# Designing an antibody against a YafQ family toxin

How can an antibody cover greasy side chains while satisfying the charges right beside them? This site on a Pseudomonas aeruginosa YafQ family toxin, from a type II toxin-antitoxin system, mixes the two across its strands and loops. Burying hydrocarbon is generally favorable, whereas taking water away from a charge is costly unless a polar partner replaces it.

Target sequence: MNREAVLHEQFKRELHNEKQAGRDLTKLKQAMQILSQGGVLPFEYCDGPLVSGQGSHTCVVGIGLHLIYKVDVEMGWVVFARLGSSSIFE

Starting antibody Fv: VH: EVQLQQSGPELVKPGASVKMSCKASGYTFTSRAIHWVKQKPGQGLEWIGFINMKDDYIKYNEKFKGKATLTSDKSSSTAYMELSSLTSKDSAVYYCARRGYGDVGLAYWGQGTTLTVSS VL: DVLMTQTPLSLPVSLGDQASISCRSSQSLISLFYNERLEWYLQKPGQSPKLLIYKVSNRDSGVPDRFSGSGSGTDFTLKISRVEAEDLGVYYCFQSYSVPYTFGGGTKLEIK

This is the structural model for those sequences.
Amino acid sequence: MNREAVLHEQFKRELHNEKQAGRDLTKLKQAMQILSQGGVLPFEYCDGPLVSGQGSHTCVVGIGLHLIYKVDVEMGWVVFARLGSSSIFE
Amino acid sequence: EVQLQQSGPELVKPGASVKMSCKASGYTFTSRAIHWVKQKPGQGLEWIGFINMKDDYIKYNEKFKGKATLTSDKSSSTAYMELSSLTSKDSAVYYCARRGYGDVGLAYWGQGTTLTVSS
Amino acid sequence: DVLMTQTPLSLPVSLGDQASISCRSSQSLISLFYNERLEWYLQKPGQSPKLLIYKVSNRDSGVPDRFSGSGSGTDFTLKISRVEAEDLGVYYCFQSYSVPYTFGGGTKLEIK
């Protein structure tokens, strides 16, 4: 059921930047908790596949704030890869 | 210490099925998936699939769908692979293997089960 | 599927020589989520494969430092700085980035 949360180094840097900017990260924290518990994100997160059939996802975790993550079913991980504006998709 | 002990060699006729085992010890059986790998005599290695015993998720190499069936028995810490509709092309050594802890490769391997399909 | 192409197929060396084995993937193994999942295995005659290198360049526990891995993207190399008799066997690269996971065709290291 529970998944181990794995934080990519890029995500850690981006999270630090968002904290330093004073961003409200409540929705991000809730999303990370749900995913680490093996849950499905509520519809308001606009969760969808980043790459079809590979367990990678993008969702909205604040105004103009996007999260990229992957569920690794072999390892039992949820990997948090990117956090930021729509520029993380470029 | 981590060990994967595989069942003994099998000699079977074409058209039959065989079920081989991989008994795990020295770790929490559900903490890592068990992978299966085929090696035909004198040839290279081919990945068959894995079974994750924590959530019973199975992933197959498409080439082996319909040929291989992966299962497990958590009470005996044993993973199984059944091969069906056997032909001479299925004659090979079959390995089970498990990743190390962390983001590591297949650090633990069974000794292999030799399957011979002979008319 | 990601095709893994190894060269050479056979590598005869003298003891003490440096050996170099190439592995090329048909697709980049660079990932948003992980360090590249490229591994090297040694299989000695009559034995199971043994993990040498994971994530391109990390030696597994107990693997001598004469083994080193390098590369990125689609091109990867395993080097053995001073070949010893115990190094004989077949070397395989392996990607576990994308299903189906795939091995290279193998490189047989043999002493002249």

The structures here are modelled, so read every effect on binding as a prediction rather than a measurement. H: and L: mark the antibody's heavy and light chains, target residues have no prefix, and numbering is sequential along each chain. Each mutant is built on and compared with the current lead, initially the starting design.

## The rim of the interface

What follows from H:K54R, H:D55S and L:L32I? H:K54 hydrogen-bonds to the backbone of N2, H:D55 has no lasting contact, and the backbone of L:L32 hydrogen-bonds to H8.

Prediction: The modelled interface improves, and this mutant becomes the current lead. H:R54 rests against M1, H:S55 stays free, and L:I32 keeps the H8 bond while reaching A81. The added nonpolar contact may help, though no swap can be credited alone.

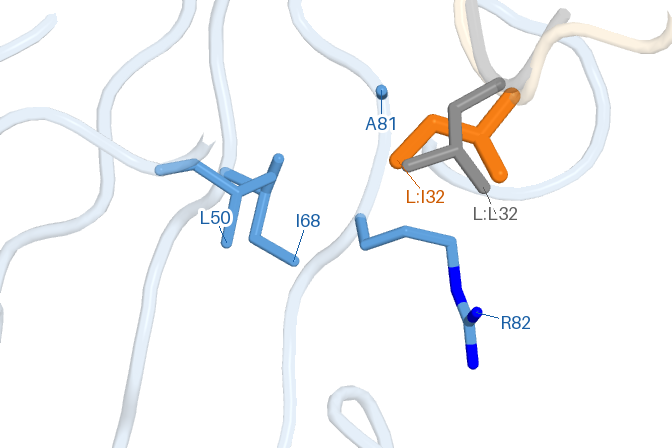
L:L32I near L50, I68, A81 and R82, with the old side chain gray, the new one orange and target residues blue. These views use one predicted model apiece and draw its polar contacts as dashes; the text goes by what most predictions agree on, which may be fewer bonds.

What about H:H35L, H:D103A and L:Y97D? H:H35 hydrogen-bonds to E74, H:D103 lies against W77, and L:Y97 grazes K70.

Prediction: Predicted binding is essentially unchanged, so the lead stays. H:L35 only brushes E74, H:A103 still meets W77, and L:D97 remains marginal. H:R99 leaves M75, but H:A33 now touches E74 and the backbone of L:V99 bonds to Q54, perhaps offsetting the losses.

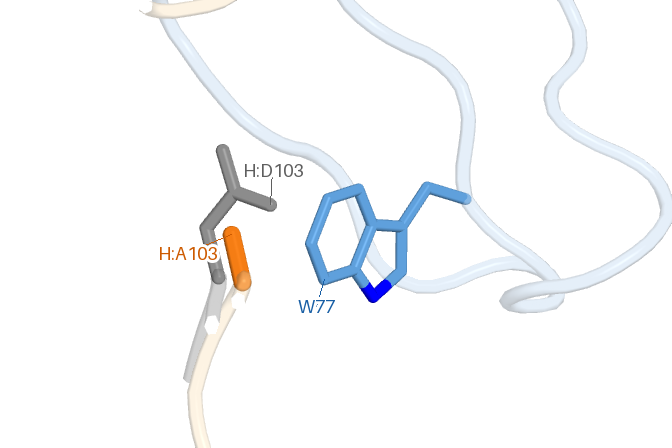
H:D103A beside the target's W77.

How do H:D56G, L:I30L and L:S98D fare? Of the old residues, only L:S98 reaches the target, skimming Q54.

Prediction: The mutant is about level by the score and is not kept. L:D98 hydrogen-bonds to Q54, and H:K59 settles against V73. A bond at the rim may gain little over the bonds to water it replaces.

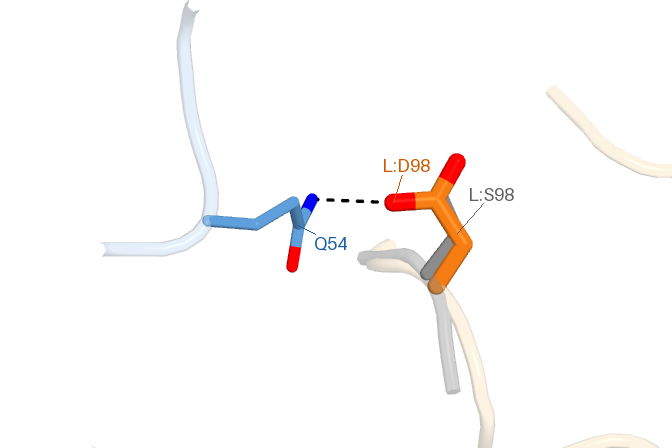
L:S98D with the target's Q54.

Do H:R54K, L:Y97F and L:S98M make a difference? H:R54 lies on M1, while L:Y97 and L:S98 lightly touch K70 and Q54, respectively.

Prediction: Modelled binding is about the same, and the lead stands. H:K54 only grazes M1 and N2, L:F97 still brushes K70, and L:M98 finds no steady partner. This suggests that arginine at H:54 is not essential.

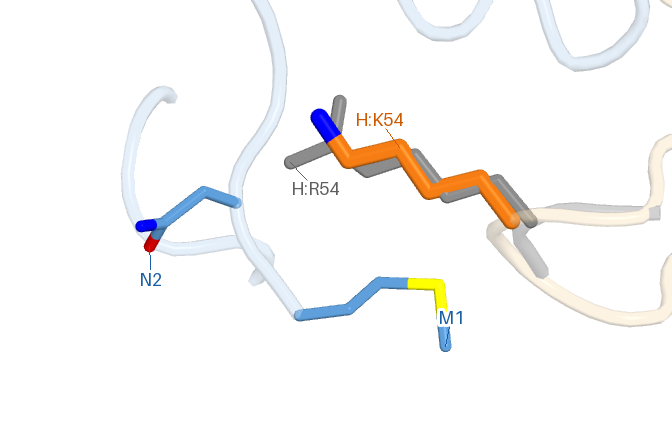
H:R54K next to M1 and N2.

## The strand face and the acidic loop

What happens with L:I32E, L:F33W and L:R37H? L:I32 contacts H8 and A81, and L:R37 forms a salt bridge with D72. L:F33 nestles among S56, I68, Y69, K70, V79 and A81 on the strands.

Prediction: Predicted binding is greatly reduced, and the swaps are dropped. The antibody cannot be placed reliably, so its new contacts are unknown. A charge beside nonpolar surface, an oversized ring and removal of D72's partner are all plausible causes.

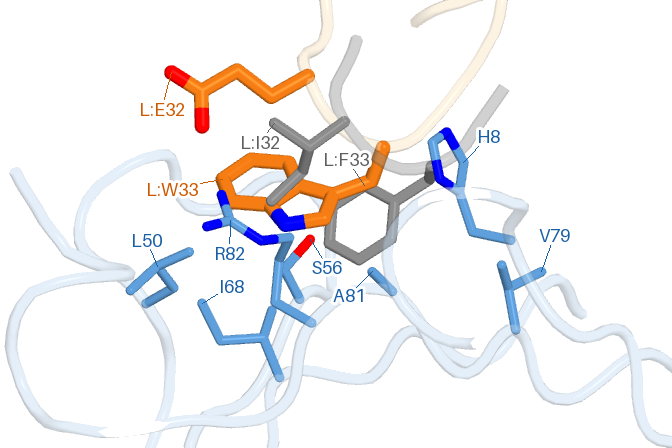
L:F33W and L:I32E, with target residues including H8, I68, V79 and A81.

How does the site respond to H:H35R, H:F50R and L:Y34K? H:H35 bonds to E74, and H:F50 covers V73 and E74. L:Y34 hydrogen-bonds to D72 and also lies against K70, W77 and V79.

Prediction: This mutant is far inferior by the score and is set aside, with no dependable bound arrangement. Positive charges might seem suited to D72 and E74, but these flexible side chains probably cannot reproduce the fit of the rings.

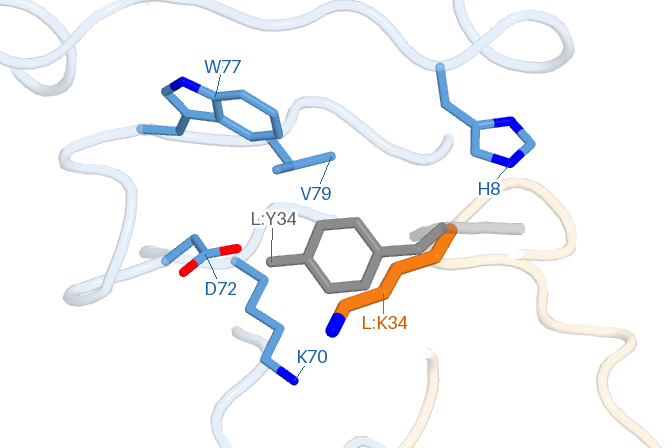
L:Y34K amid H8, K70, D72, W77 and V79.

What comes of H:R54H, H:R99I and L:Y101D? H:R54 touches M1, H:R99 salt-bridges E74 and leans on M75, and L:Y101 hydrogen-bonds to E74.

Prediction: The combination is predicted to weaken binding sharply, so the lead holds. The modelled complex is too uncertain to read for contacts. A likely problem is that E74 loses its positive partner while an acid replaces one of its hydrogen-bond donors.

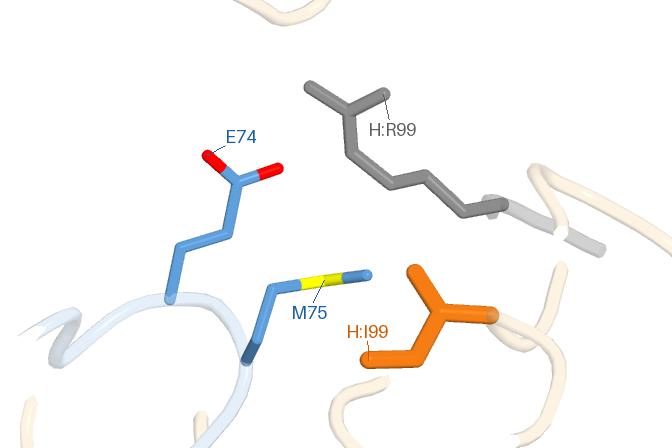
H:R99I alongside E74 and M75.

Where do H:Y57M, L:F33Y and L:S98T leave the design? H:Y57 rests on V73, L:F33 occupies the patch around I68 and V79, and L:S98 skims Q54.

Prediction: The modelled interface deteriorates, and the mutant is discarded. Yet L:Y33 keeps the ring's contacts and adds a hydrogen bond to S56, H:M57 and H:K59 both meet V73, and L:T98 still skims Q54. These contacts do not explain the decline, though burying a hydroxyl may cost more than its bond repays.

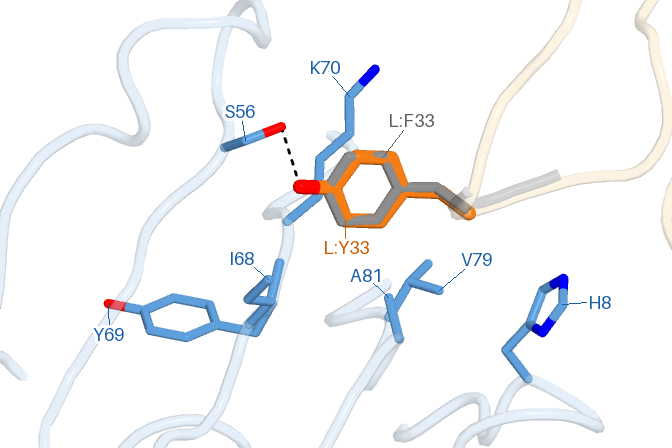
L:F33Y among target residues including S56, I68, K70 and V79.

What is the effect of H:R32F, L:F33L and L:Y34L? H:R32 touches M75, while the neighboring light-chain rings span the strand face, with L:Y34 bonded to D72.

Prediction: Computed binding is much reduced, leaving the lead in place. H:F32 has no stable contact, L:L33 retains only I68 and A81, and L:L34 only K70. L:I32 gains L50 but loses its H8 bond. Hydrophobicity alone seems insufficient, since leucine lacks both a ring's breadth and tyrosine's hydroxyl.

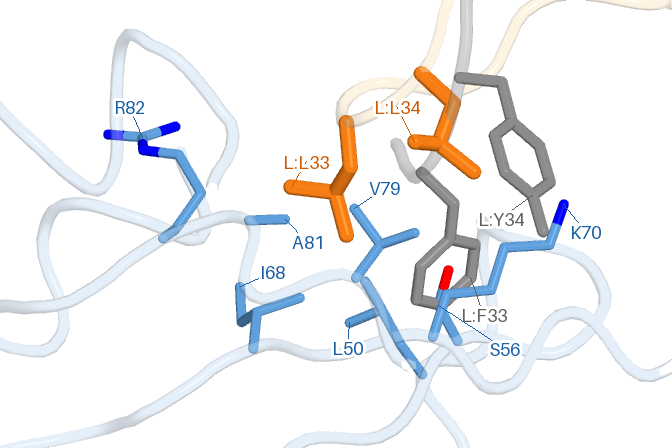
L:F33L and L:Y34L near I68, K70, V79 and A81, with the old binder laid onto the new pose.

What do H:N52D, H:Y57N and L:Y97E bring? H:N52 hydrogen-bonds to the backbone of V73 and E74, H:Y57 covers V73, and L:Y97 grazes K70.

Prediction: The mutant is inferior by the score and is not adopted. H:D52 hardly reaches the loop, H:N57 still meets V73, and L:E97 only brushes K70. Elsewhere, L:Y34 loses V79 and the L:V99 backbone bonds to Q54. Aspartate cannot donate hydrogen bonds as asparagine's amide does, which may account for the decline.

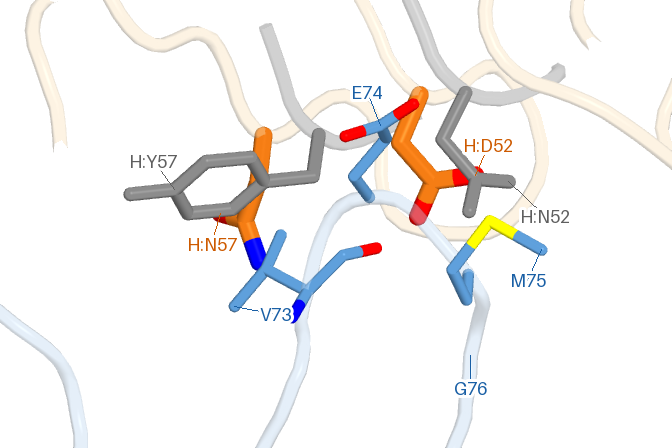
H:N52D and H:Y57N by V73, E74, M75 and G76.

How does a mutant with H:Y57L, L:Y34W and L:Y97Q compare? H:Y57 contacts V73, L:Y34 bonds to D72 amid K70, W77 and V79, and L:Y97 skims K70.

Prediction: Predicted binding is reduced, and the lead is retained. H:L57 and L:Q97 touch much what their predecessors do, but L:W34 loses W77 and the D72 bond, and H:R99 leaves M75. Tyrosine's hydroxyl may matter at L:34, although H:Y57L could share the responsibility.

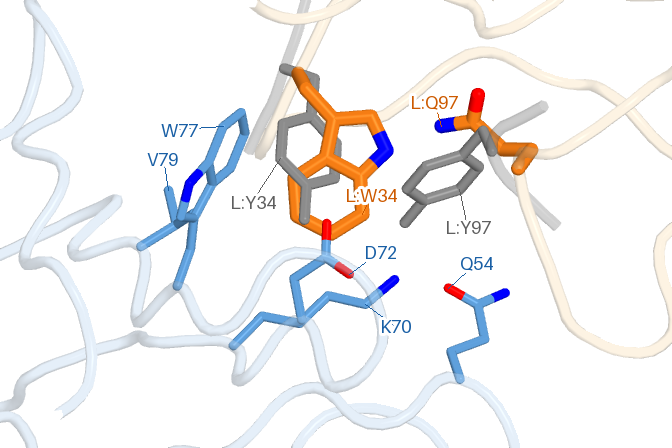
L:Y34W and L:Y97Q with Q54, K70, D72, W77 and V79.

What results from L:F33D, L:S98Q and L:Y101N? L:F33 sits on the strands, L:S98 brushes Q54, and L:Y101 bonds to E74.

Prediction: The modelled interface deteriorates severely, and none of the swaps is kept. L:D33 bonds to S56 and touches K70 but abandons the hydrophobic residues. L:N101 falls away from E74, and L:Q98 stays marginal. L:I32 also loses H8 and A81, and L:Y34 loses W77. Shorter polar side chains probably loosen the fit at both strands and loop.

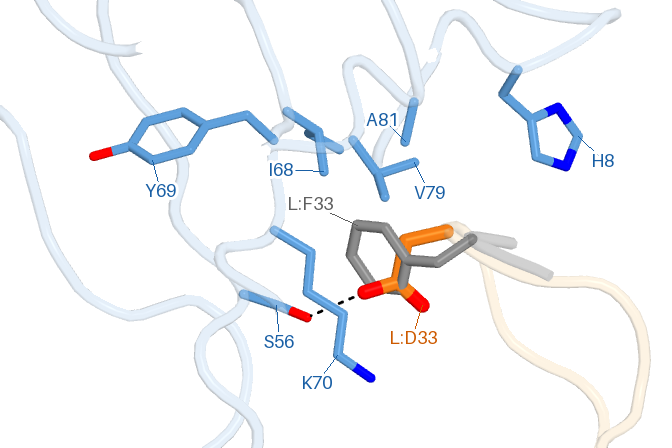
L:F33D facing target residues including S56, I68, K70 and V79.

## The antibody loops in and around the contact surface

Do H:T30P, H:D56G and H:V104G matter? None of the old residues is in steady contact with the target.

Prediction: Together they are predicted to strengthen binding, and the mutant becomes the current lead. The new residues also stay off the target, but H:K59 gains V73 and H:D103 gains M75, while L:I32 loses A81. Proline restricts a backbone and glycine frees it, so the loops may settle differently. H:D56G and the V73 contact also appear in an earlier neutral mutant, so neither is an obvious explanation.

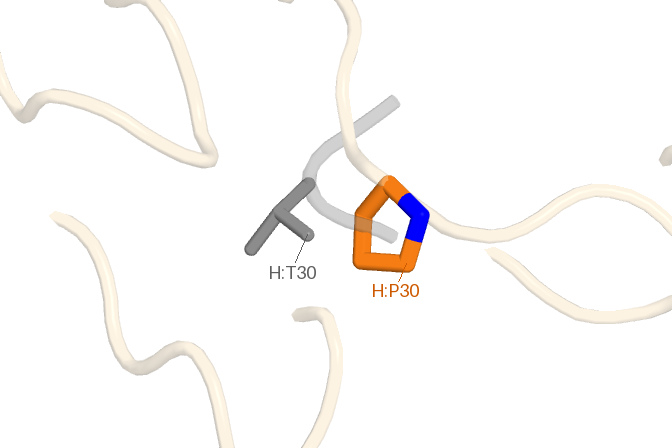
H:T30P, with no target residue close enough to draw.

What changes with H:N52R, H:Y57G and H:R99F? H:N52 bonds to the backbone of V73 and E74, H:Y57 lies on V73, and H:R99 pairs with E74.

Prediction: Expected binding is greatly reduced, so the current lead remains. The antibody shifts, with H:R52 bonding to the backbone of E74 and M75 while H:G57 and H:F99 hold no steady contact. H:H35 loses E74 and H:F50 loses V73. A salt bridge from H:K59 to E74, plus contacts of H:Y101 with E4 and H:D103 with V6, apparently cannot replace the original arrangement.

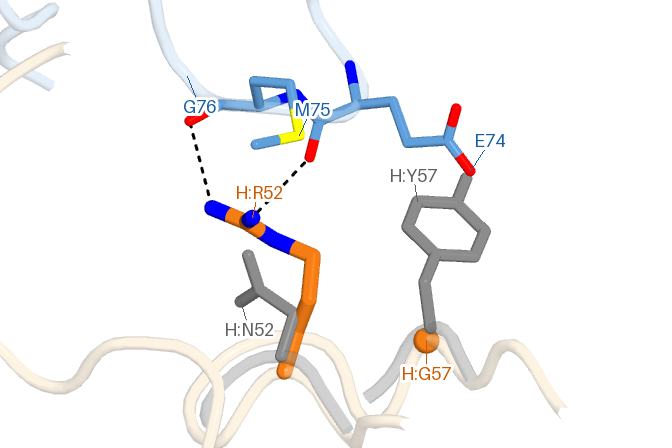
H:N52R and H:Y57G near E74, M75 and G76, with the old binder overlaid on the new pose.

How do H:L106F, L:N35P and L:Y97L affect the design? H:L106 and L:N35 have no lasting target contact, and L:Y97 now grazes Q54.

Prediction: Predicted binding is improved, and these swaps pass into the current lead. None of the new residues steadily touches the target, so contacts do not explain the gain. One possibility is that L:P35 steadies the loop carrying L:F33 and L:Y34.

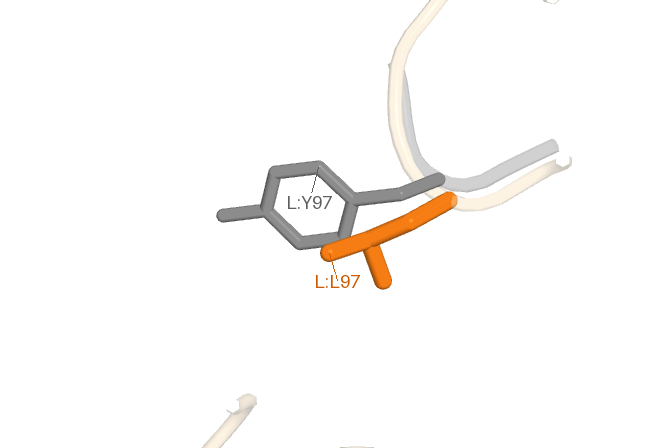
L:Y97L, with no target residue near enough to show.

And H:P30T, H:Y101P and H:F106L? None of the residues being replaced keeps contact with the target.

Prediction: Computed binding is practically unchanged, and the lead stays. The replacements make no steady contacts either. Undoing H:T30P and H:L106F at no evident cost hints that their companion swaps matter more, unless H:Y101P masks a loss.

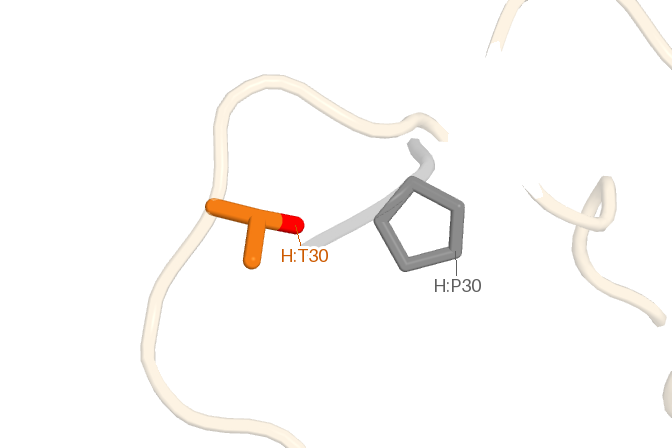
H:P30T, with the old binder laid onto the new pose and no target residue within drawing range.

## The interface as a whole

The best design carries H:T30P, H:K54R, H:D55S, H:D56G, H:V104G, H:L106F, L:L32I, L:N35P and L:Y97L. It is far superior to the start by the score, and its interface is modelled with confidence.

Final sequence: VH: EVQLQQSGPELVKPGASVKMSCKASGYTFPSRAIHWVKQKPGQGLEWIGFINMRSGYIKYNEKFKGKATLTSDKSSSTAYMELSSLTSKDSAVYYCARRGYGDGGFAYWGQGTTLTVSS VL: DVLMTQTPLSLPVSLGDQASISCRSSQSLISIFYPERLEWYLQKPGQSPKLLIYKVSNRDSGVPDRFSGSGSGTDFTLKISRVEAEDLGVYYCFQSLSVPYTFGGGTKLEIK

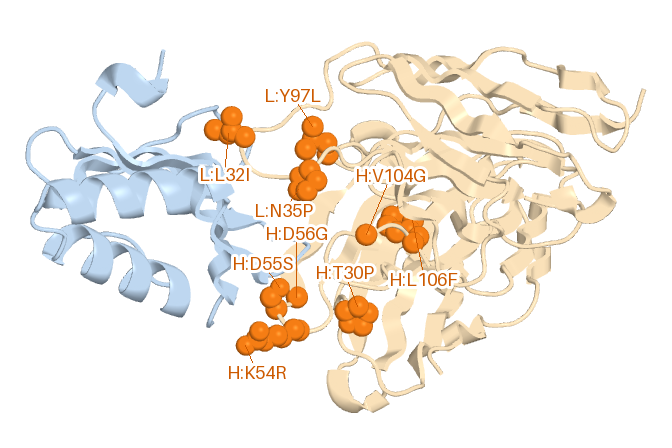
The whole final complex, with the target pale blue, the binder pale orange and side chains that differ from the start as orange spheres.

What does this target want from a binder? On the strands, the predictions favor phenylalanine at L:33 over I68, V79 and A81, and tyrosine at L:34 to combine packing with a hydrogen bond to D72. Beside them, L:R37 offers D72 a positive charge, and the L:I32 backbone bonds to H8.

At the acidic loop, they favor surrounding E74 with a positive partner, H:R99, and hydrogen-bonding groups, L:Y101 and H:H35, although the histidine appears replaceable in one combination. An amide at H:52 suits the loop's backbone, and the rings of H:F50 and H:Y57 cover V73.

Because the swaps come in groups, these individual preferences are inferences. The predictions disfavor resizing the central light-chain rings, replacing them with charges, or stripping E74 of its salt bridge, and an extra hydrogen bond is no guarantee of a gain. They favor preserving this core while varying the rim and the loop positions that support it.